Shaping an antibody against a TrfB repressor domain

The target is a bacterial protein containing a TrfB transcriptional repressor domain. The binding site spans two helical stretches and their neighboring loops, mixing nonpolar side chains with charged ones and exposed backbone.

The target sequence: MTEKQFEALAKLIRLRGGVSQEAARLVLVEGRQQVEVAAVLNTTPQAVANVIRRCKTAIELAKTVSDEPDER

The starting antibody Fv, with its heavy-chain and light-chain variable domains: VH: QVQLQQSGPGLVKPSQTLSLTCGISGDSVSRSVALWNWLRQSPSRGLEWLGRTYYLGKWLNDYAVSMKSRITINPDTSRNQFSLQLNSVTPEDTAVYYCARVGAMSSTGAGGGLGVWGRGTLVTVSS VL: QSVLTQPPSASGTPGQRVTISCSGSSSDIDDANINWYQQVPGKPPKLLIYYNNQRPSGVSDRFSGSKSGTSASLAISGLQSEDEADYYCEAIDASRRVGVFGGGTKLTVL

All structures and outcomes here come from computation, not from experiments. Residues are numbered sequentially along each chain, not by an antibody scheme.

At the start, the heavy chain's CDR-H1 and CDR-H2 loops lie against target V35, E36 and V40. The light chain covers target G18 through S20, E22, and L41 through T44.

Is there room for heavy-chain L35F, where the CDR-H1 leucine only grazes target A39 and V40? Predicted affinity decreases sharply. The mutant has no reliable modelled pose, so its contacts are unknown, but a rigid ring may be too bulky here.

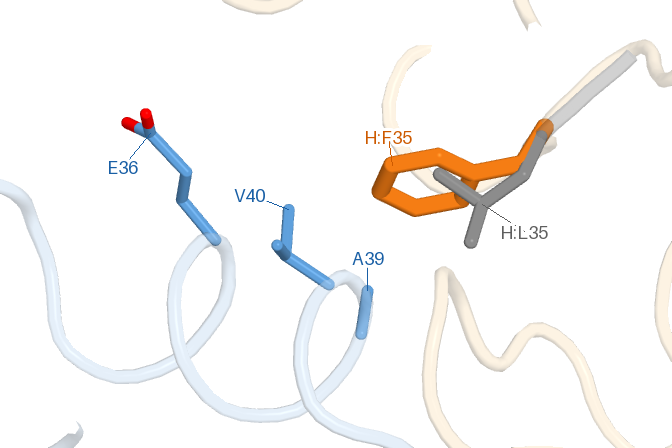
Heavy-chain L35F overlaid on the earlier pose near target E36, A39 and V40, with the old side chain gray, the new one orange and target residues blue. Throughout, dashed lines are the polar contacts of just the one model drawn; only those that persist from model to model count as bonds in the text.

What does light-chain I92T do to a CDR-L3 position resting on target L41? It brings a large predicted loss. Threonine still reaches L41, but its smaller, partly polar side chain probably makes a poorer partner for a leucine.

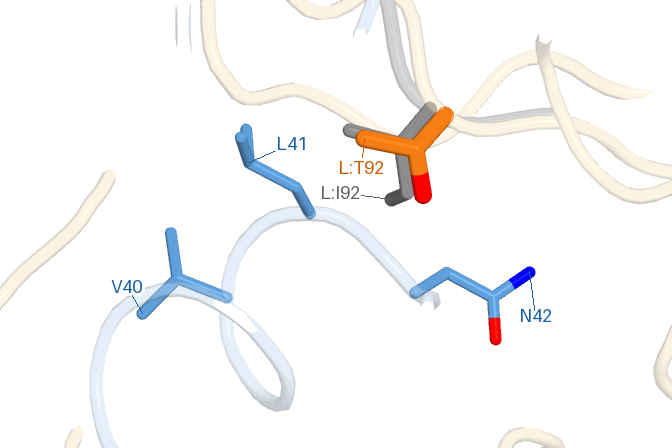
Light-chain I92T beside target V40, L41 and N42.

What if heavy-chain L56I accompanies light-chain Y51I/I92T? The CDR-H2 leucine touches target E36, and the isoleucine meets L41. The CDR-L2 tyrosine covers target N42, T43 and T44 and hydrogen-bonds to the T43 backbone. This mutant comes out far behind in the prediction. Heavy-chain I56 keeps its contact, while light-chain I51 touches only T43 and lacks the hydrogen bond. Since I92T is costly alone, the share of the other changes is unclear.

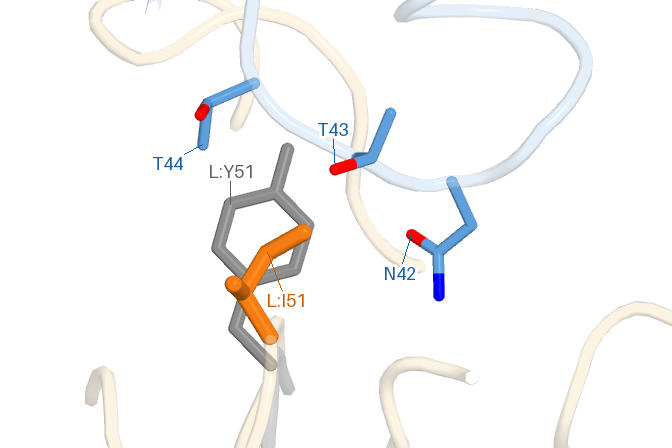
Light-chain Y51I beside target N42, T43 and T44.

How does heavy-chain V33L/L35I/S106T fare? In CDR-H1, V33 touches target V35 and L35 skims A39 and V40, while S106 in CDR-H3 has no consistent partner. Predicted affinity increases, and all three changes carry forward. Heavy-chain L33 reaches target E36 as well as V35, I35 settles against A39 and V40, and T106 stays unengaged. A closer fit to the helix is the likely reason, though no single change can claim the credit.

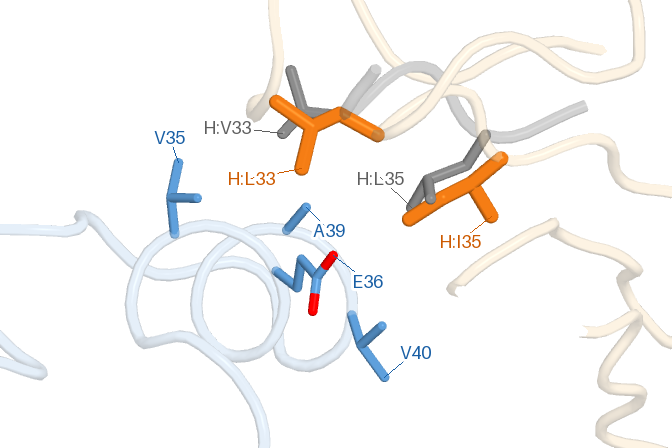
Heavy-chain V33L/L35I with target V35, E36, A39 and V40.

What happens with heavy-chain L33V and light-chain I29D/D31G? L33 lies on target V35 and E36. In CDR-L1, I29 makes no lasting contact, but D31 nestles against target G18 and V19, hydrogen-bonding to the V19 and S20 backbone and the S20 side chain. The mutant is predicted to bind more weakly. Valine keeps both contacts, whereas glycine merely brushes V19. Aspartate suits the free backbone NH groups at the start of a helix, so removing it is a plausible cause.

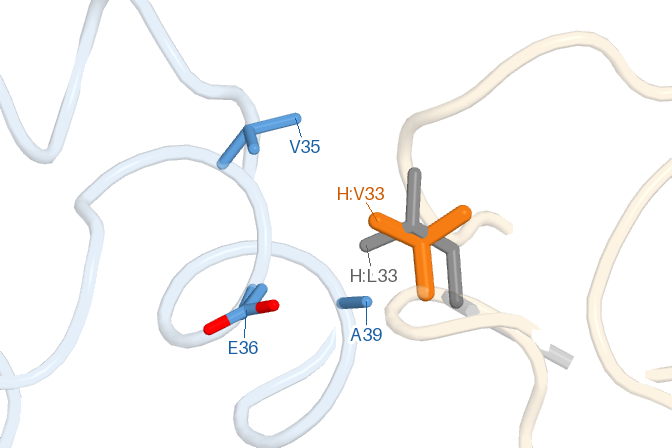
Heavy-chain L33V with target V35, E36 and A39.

What about light-chain Y51L, replacing the tyrosine that spans target N42 through T44 and bonds to the T43 backbone? The change is predicted to improve binding and joins the best design so far. Leucine gives up the hydrogen bond but touches all three residues, where the earlier isoleucine reached only T43. Fitting the shape of this loop may matter more than that bond.

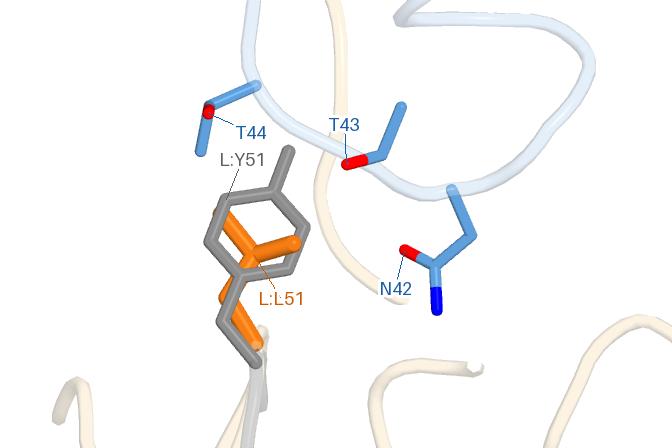
Light-chain Y51L against target N42, T43 and T44.

Where does heavy-chain Y54S/G111S with light-chain D31G lead? Y54 in CDR-H2 leans on target V40, G111 in CDR-H3 grazes target A39 and T43, and D31 bonds to target V19 and S20. The result is a large predicted loss, with no dependable pose. Removing both an aromatic contact and a hydrogen-bond anchor probably weakens the hold of both chains.

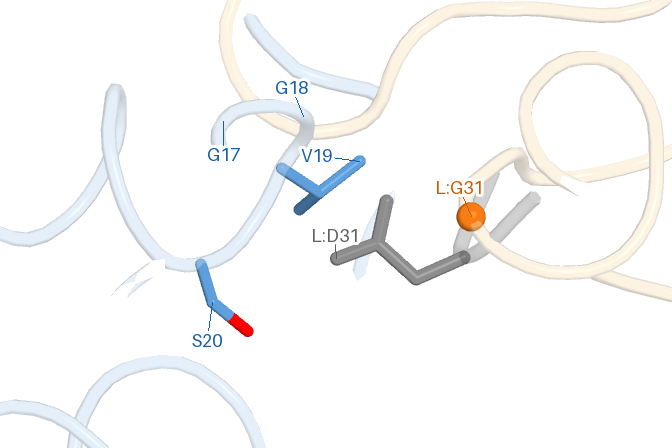
Light-chain D31G overlaid on the earlier pose near target G17 through S20.

How about heavy-chain S32N/Y54W with light-chain R97G? S32 brushes target E36, Y54 meets target V40, and R97 sits near the similarly charged target R25. Predicted affinity decreases. The tryptophan keeps V40 and hydrogen-bonds to E36, and light-chain N35 gains a bond to target N42. However, the other two new residues lack steady contacts, heavy-chain L56 loses a backbone hydrogen bond to target R32, and light-chain D31 leaves target G18. These losses may outweigh the new bonds.

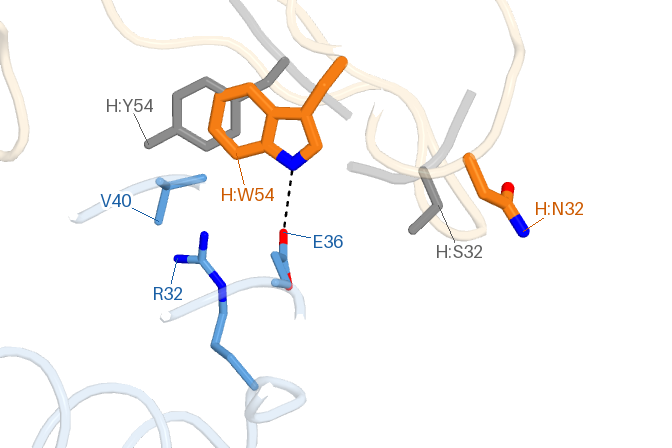
Heavy-chain S32N/Y54W with target R32, E36 and V40.

What comes of reworking CDR-H2 with heavy-chain Y54L/L56N/K58Q? Y54 touches target V40, L56 engages target R32 and E36, and K58 puts a positive charge near that same arginine. The mutant is predicted to bind much more weakly and cannot be placed with confidence. Any relief of charge repulsion seems too small to offset the lost nonpolar surface.

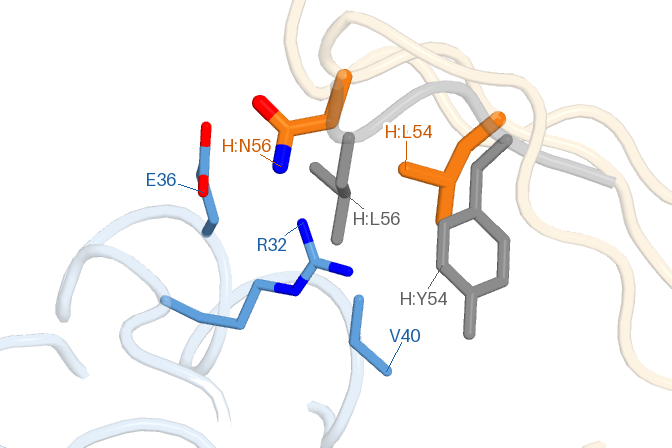
Heavy-chain Y54L/L56N overlaid on the earlier pose near target R32, E36 and V40.

And heavy-chain Y54V/L56Y/G113Q? This replaces the same partners of target V40, R32 and E36, plus a CDR-H3 glycine that skims target N42. Predicted affinity falls steeply, and no trustworthy pose emerges. Valine may be too short to stand in for Y54, but the three effects cannot be separated.

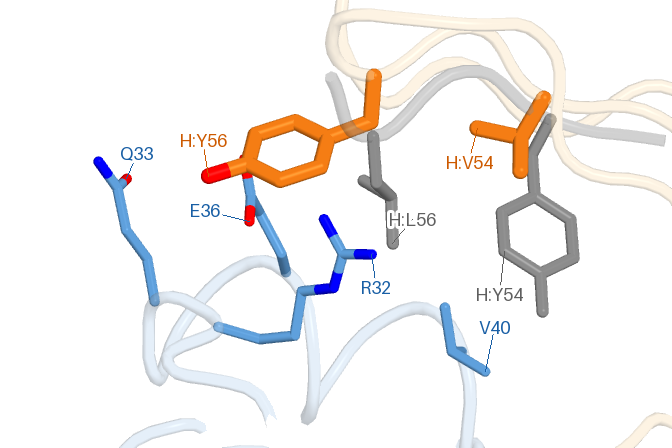
Heavy-chain Y54V/L56Y overlaid on the earlier pose near target R32, Q33, E36 and V40.

What does heavy-chain L56T do alone, given that the leucine rests on target E36 and bonds through its backbone to target R32? It is predicted to impair binding severely. The pose shifts, leaving threonine without a stable contact. Heavy-chain L33 also loses target E36, and light-chain D31 loses target G18, suggesting that position 56 helps seat the whole antibody.

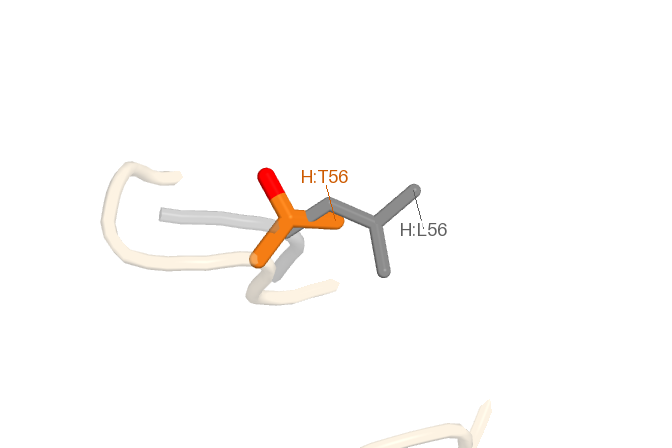
Heavy-chain L56T, with the earlier binder overlaid on the mutant's pose.

Can the fully nonpolar heavy-chain L56V take over the leucine's place at target R32 and E36? It comes out far behind in the prediction. The antibody shifts so that valine meets target G18, while heavy-chain I35 leaves target V40 and light-chain L51 leaves target N42. Valine and threonine are both short and branch close to the backbone, so reach and shape look more important here than polarity alone.

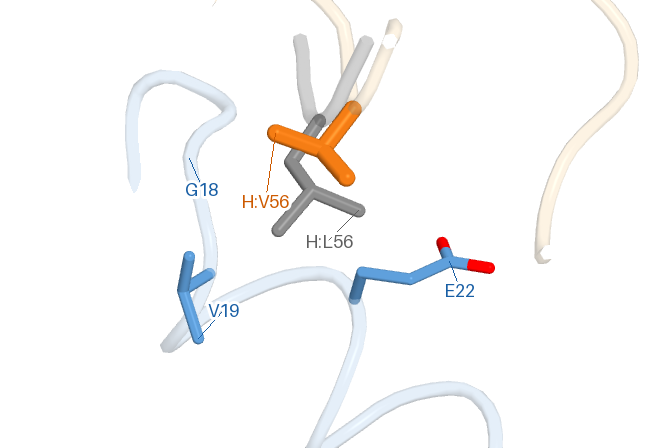
Heavy-chain L56V near target G18, V19 and E22, with the earlier binder overlaid on the mutant's pose.

What if heavy-chain S32G/L33V is paired with light-chain L51Y, restoring two starting residues? S32 grazes target E36, L33 touches target V35 and E36, and L51 covers target N42 through T44. There is a predicted loss. Glycine still brushes E36, valine loses V35, and tyrosine recovers its bond to the T43 backbone. The outcome fits the earlier preference for leucine at light-chain 51, and thinner helix contact may contribute.

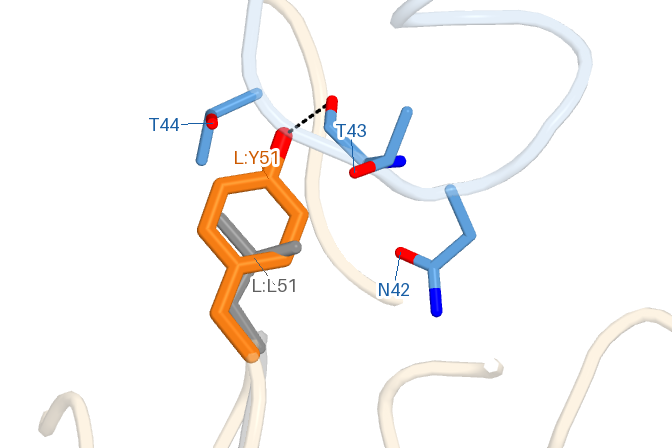
Light-chain L51Y against target N42, T43 and T44.

How does heavy-chain K58A/G113D with light-chain D31T compare? K58 lies near target R32, G113 skims target N42, and D31 bonds to target V19 and S20. Predicted affinity decreases greatly. Neither new heavy-chain residue holds a contact, threonine only brushes target G18 and V19, and light-chain L51 loses N42. The missing aspartate bonds are again a likely contributor.

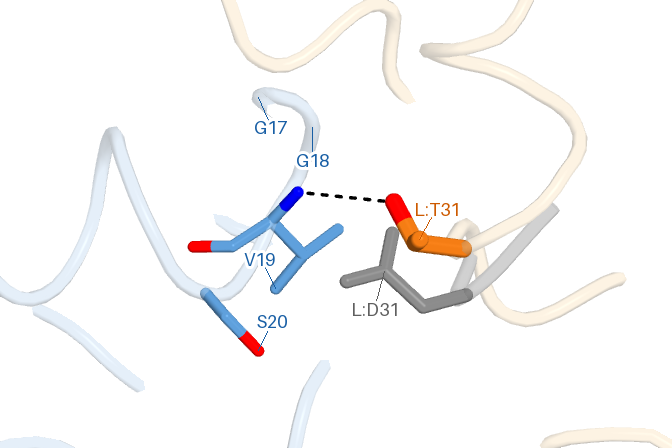
Light-chain D31T beside target G17 through S20.

What follows from heavy-chain L56W with light-chain D93E/G99L? The leucine engages target R32 and E36, while neither CDR-L3 residue has a regular partner. The mutant is predicted to bind more tightly and becomes the best design so far. Tryptophan keeps the backbone bond to R32 and spreads across target L26, R32, E36, V37 and V40. Light-chain D28 gains a bond to the target G18 backbone and heavy-chain K58 no longer sits near R32, although light-chain I92 loses a contact with target N42. The broad ring is the likeliest explanation, but light-chain E93 and L99, still without steady contacts, could help indirectly.

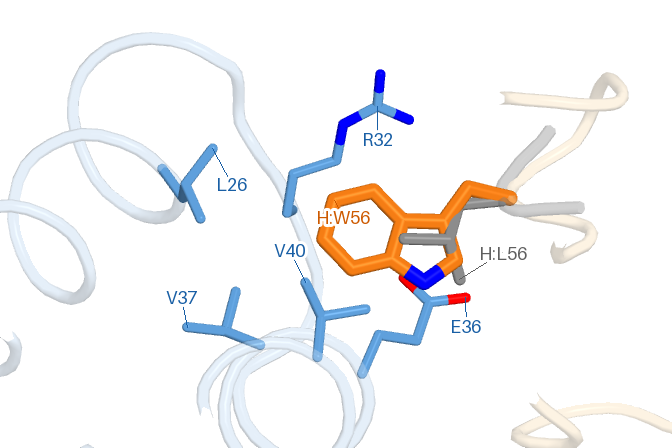
Heavy-chain L56W with target L26, R32, E36, V37 and V40.

Does heavy-chain G112H matter, at a CDR-H3 glycine that just reaches target N42? Predicted affinity is essentially unchanged, and glycine stays. Histidine lies against N42 and hydrogen-bonds to the target T43 backbone. The contacts do not explain why this brings no gain.

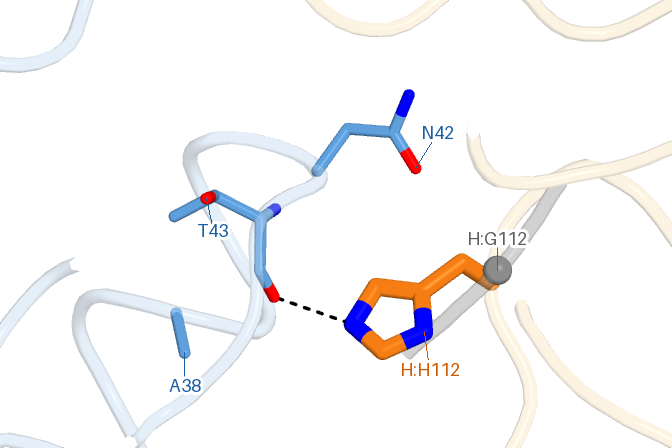
Heavy-chain G112H near target A38, N42 and T43.

The best design overall carries heavy-chain V33L/L35I/L56W/S106T and light-chain Y51L/D93E/G99L. It is predicted to bind far more tightly than the start, with a confidently modelled interface.

Its sequence: VH: QVQLQQSGPGLVKPSQTLSLTCGISGDSVSRSLAIWNWLRQSPSRGLEWLGRTYYWGKWLNDYAVSMKSRITINPDTSRNQFSLQLNSVTPEDTAVYYCARVGAMTSTGAGGGLGVWGRGTLVTVSS VL: QSVLTQPPSASGTPGQRVTISCSGSSSDIDDANINWYQQVPGKPPKLLIYLNNQRPSGVSDRFSGSKSGTSASLAISGLQSEDEADYYCEAIEASRRVLVFGGGTKLTVL

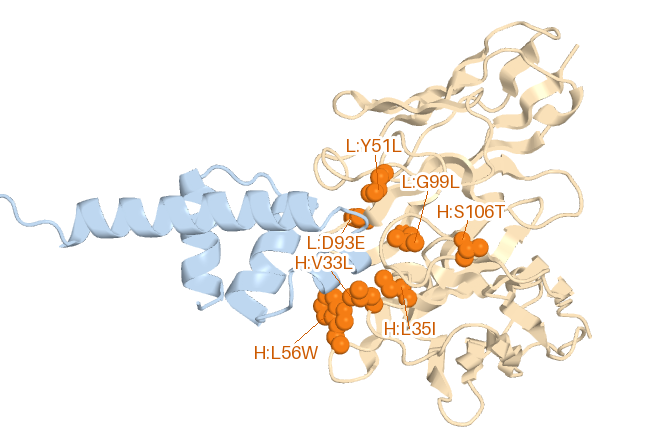
The final complex, with the target pale blue, the binder pale orange and side chains that differ from the start as orange spheres.

Against this target, the predictions favor broad nonpolar cover of the helix from V35 to L41. On the heavy chain, that means leucine at 33, isoleucine at 35, tyrosine at 54 and tryptophan at 56, with R52 bonding to the target V40 backbone. On the light chain, it means isoleucine at 92 against target L41, and leucine at 51 on the following loop. They also favor polar light-chain anchors on either side: D28 and D31 at target G18 through S20, and N33 and N35 at target N42 and T43.

The clearest things to avoid, each a large predicted loss alone, are phenylalanine at heavy-chain 35, threonine or valine at heavy-chain 56, and threonine at light-chain 92. Every mutant replacing heavy-chain Y54 or light-chain D31 also falls behind in the prediction, though always alongside other changes. Extra hydrogen bonds bring no dependable predicted gain, so the favored approach is to keep the aspartate anchor and improve the nonpolar fit nearby.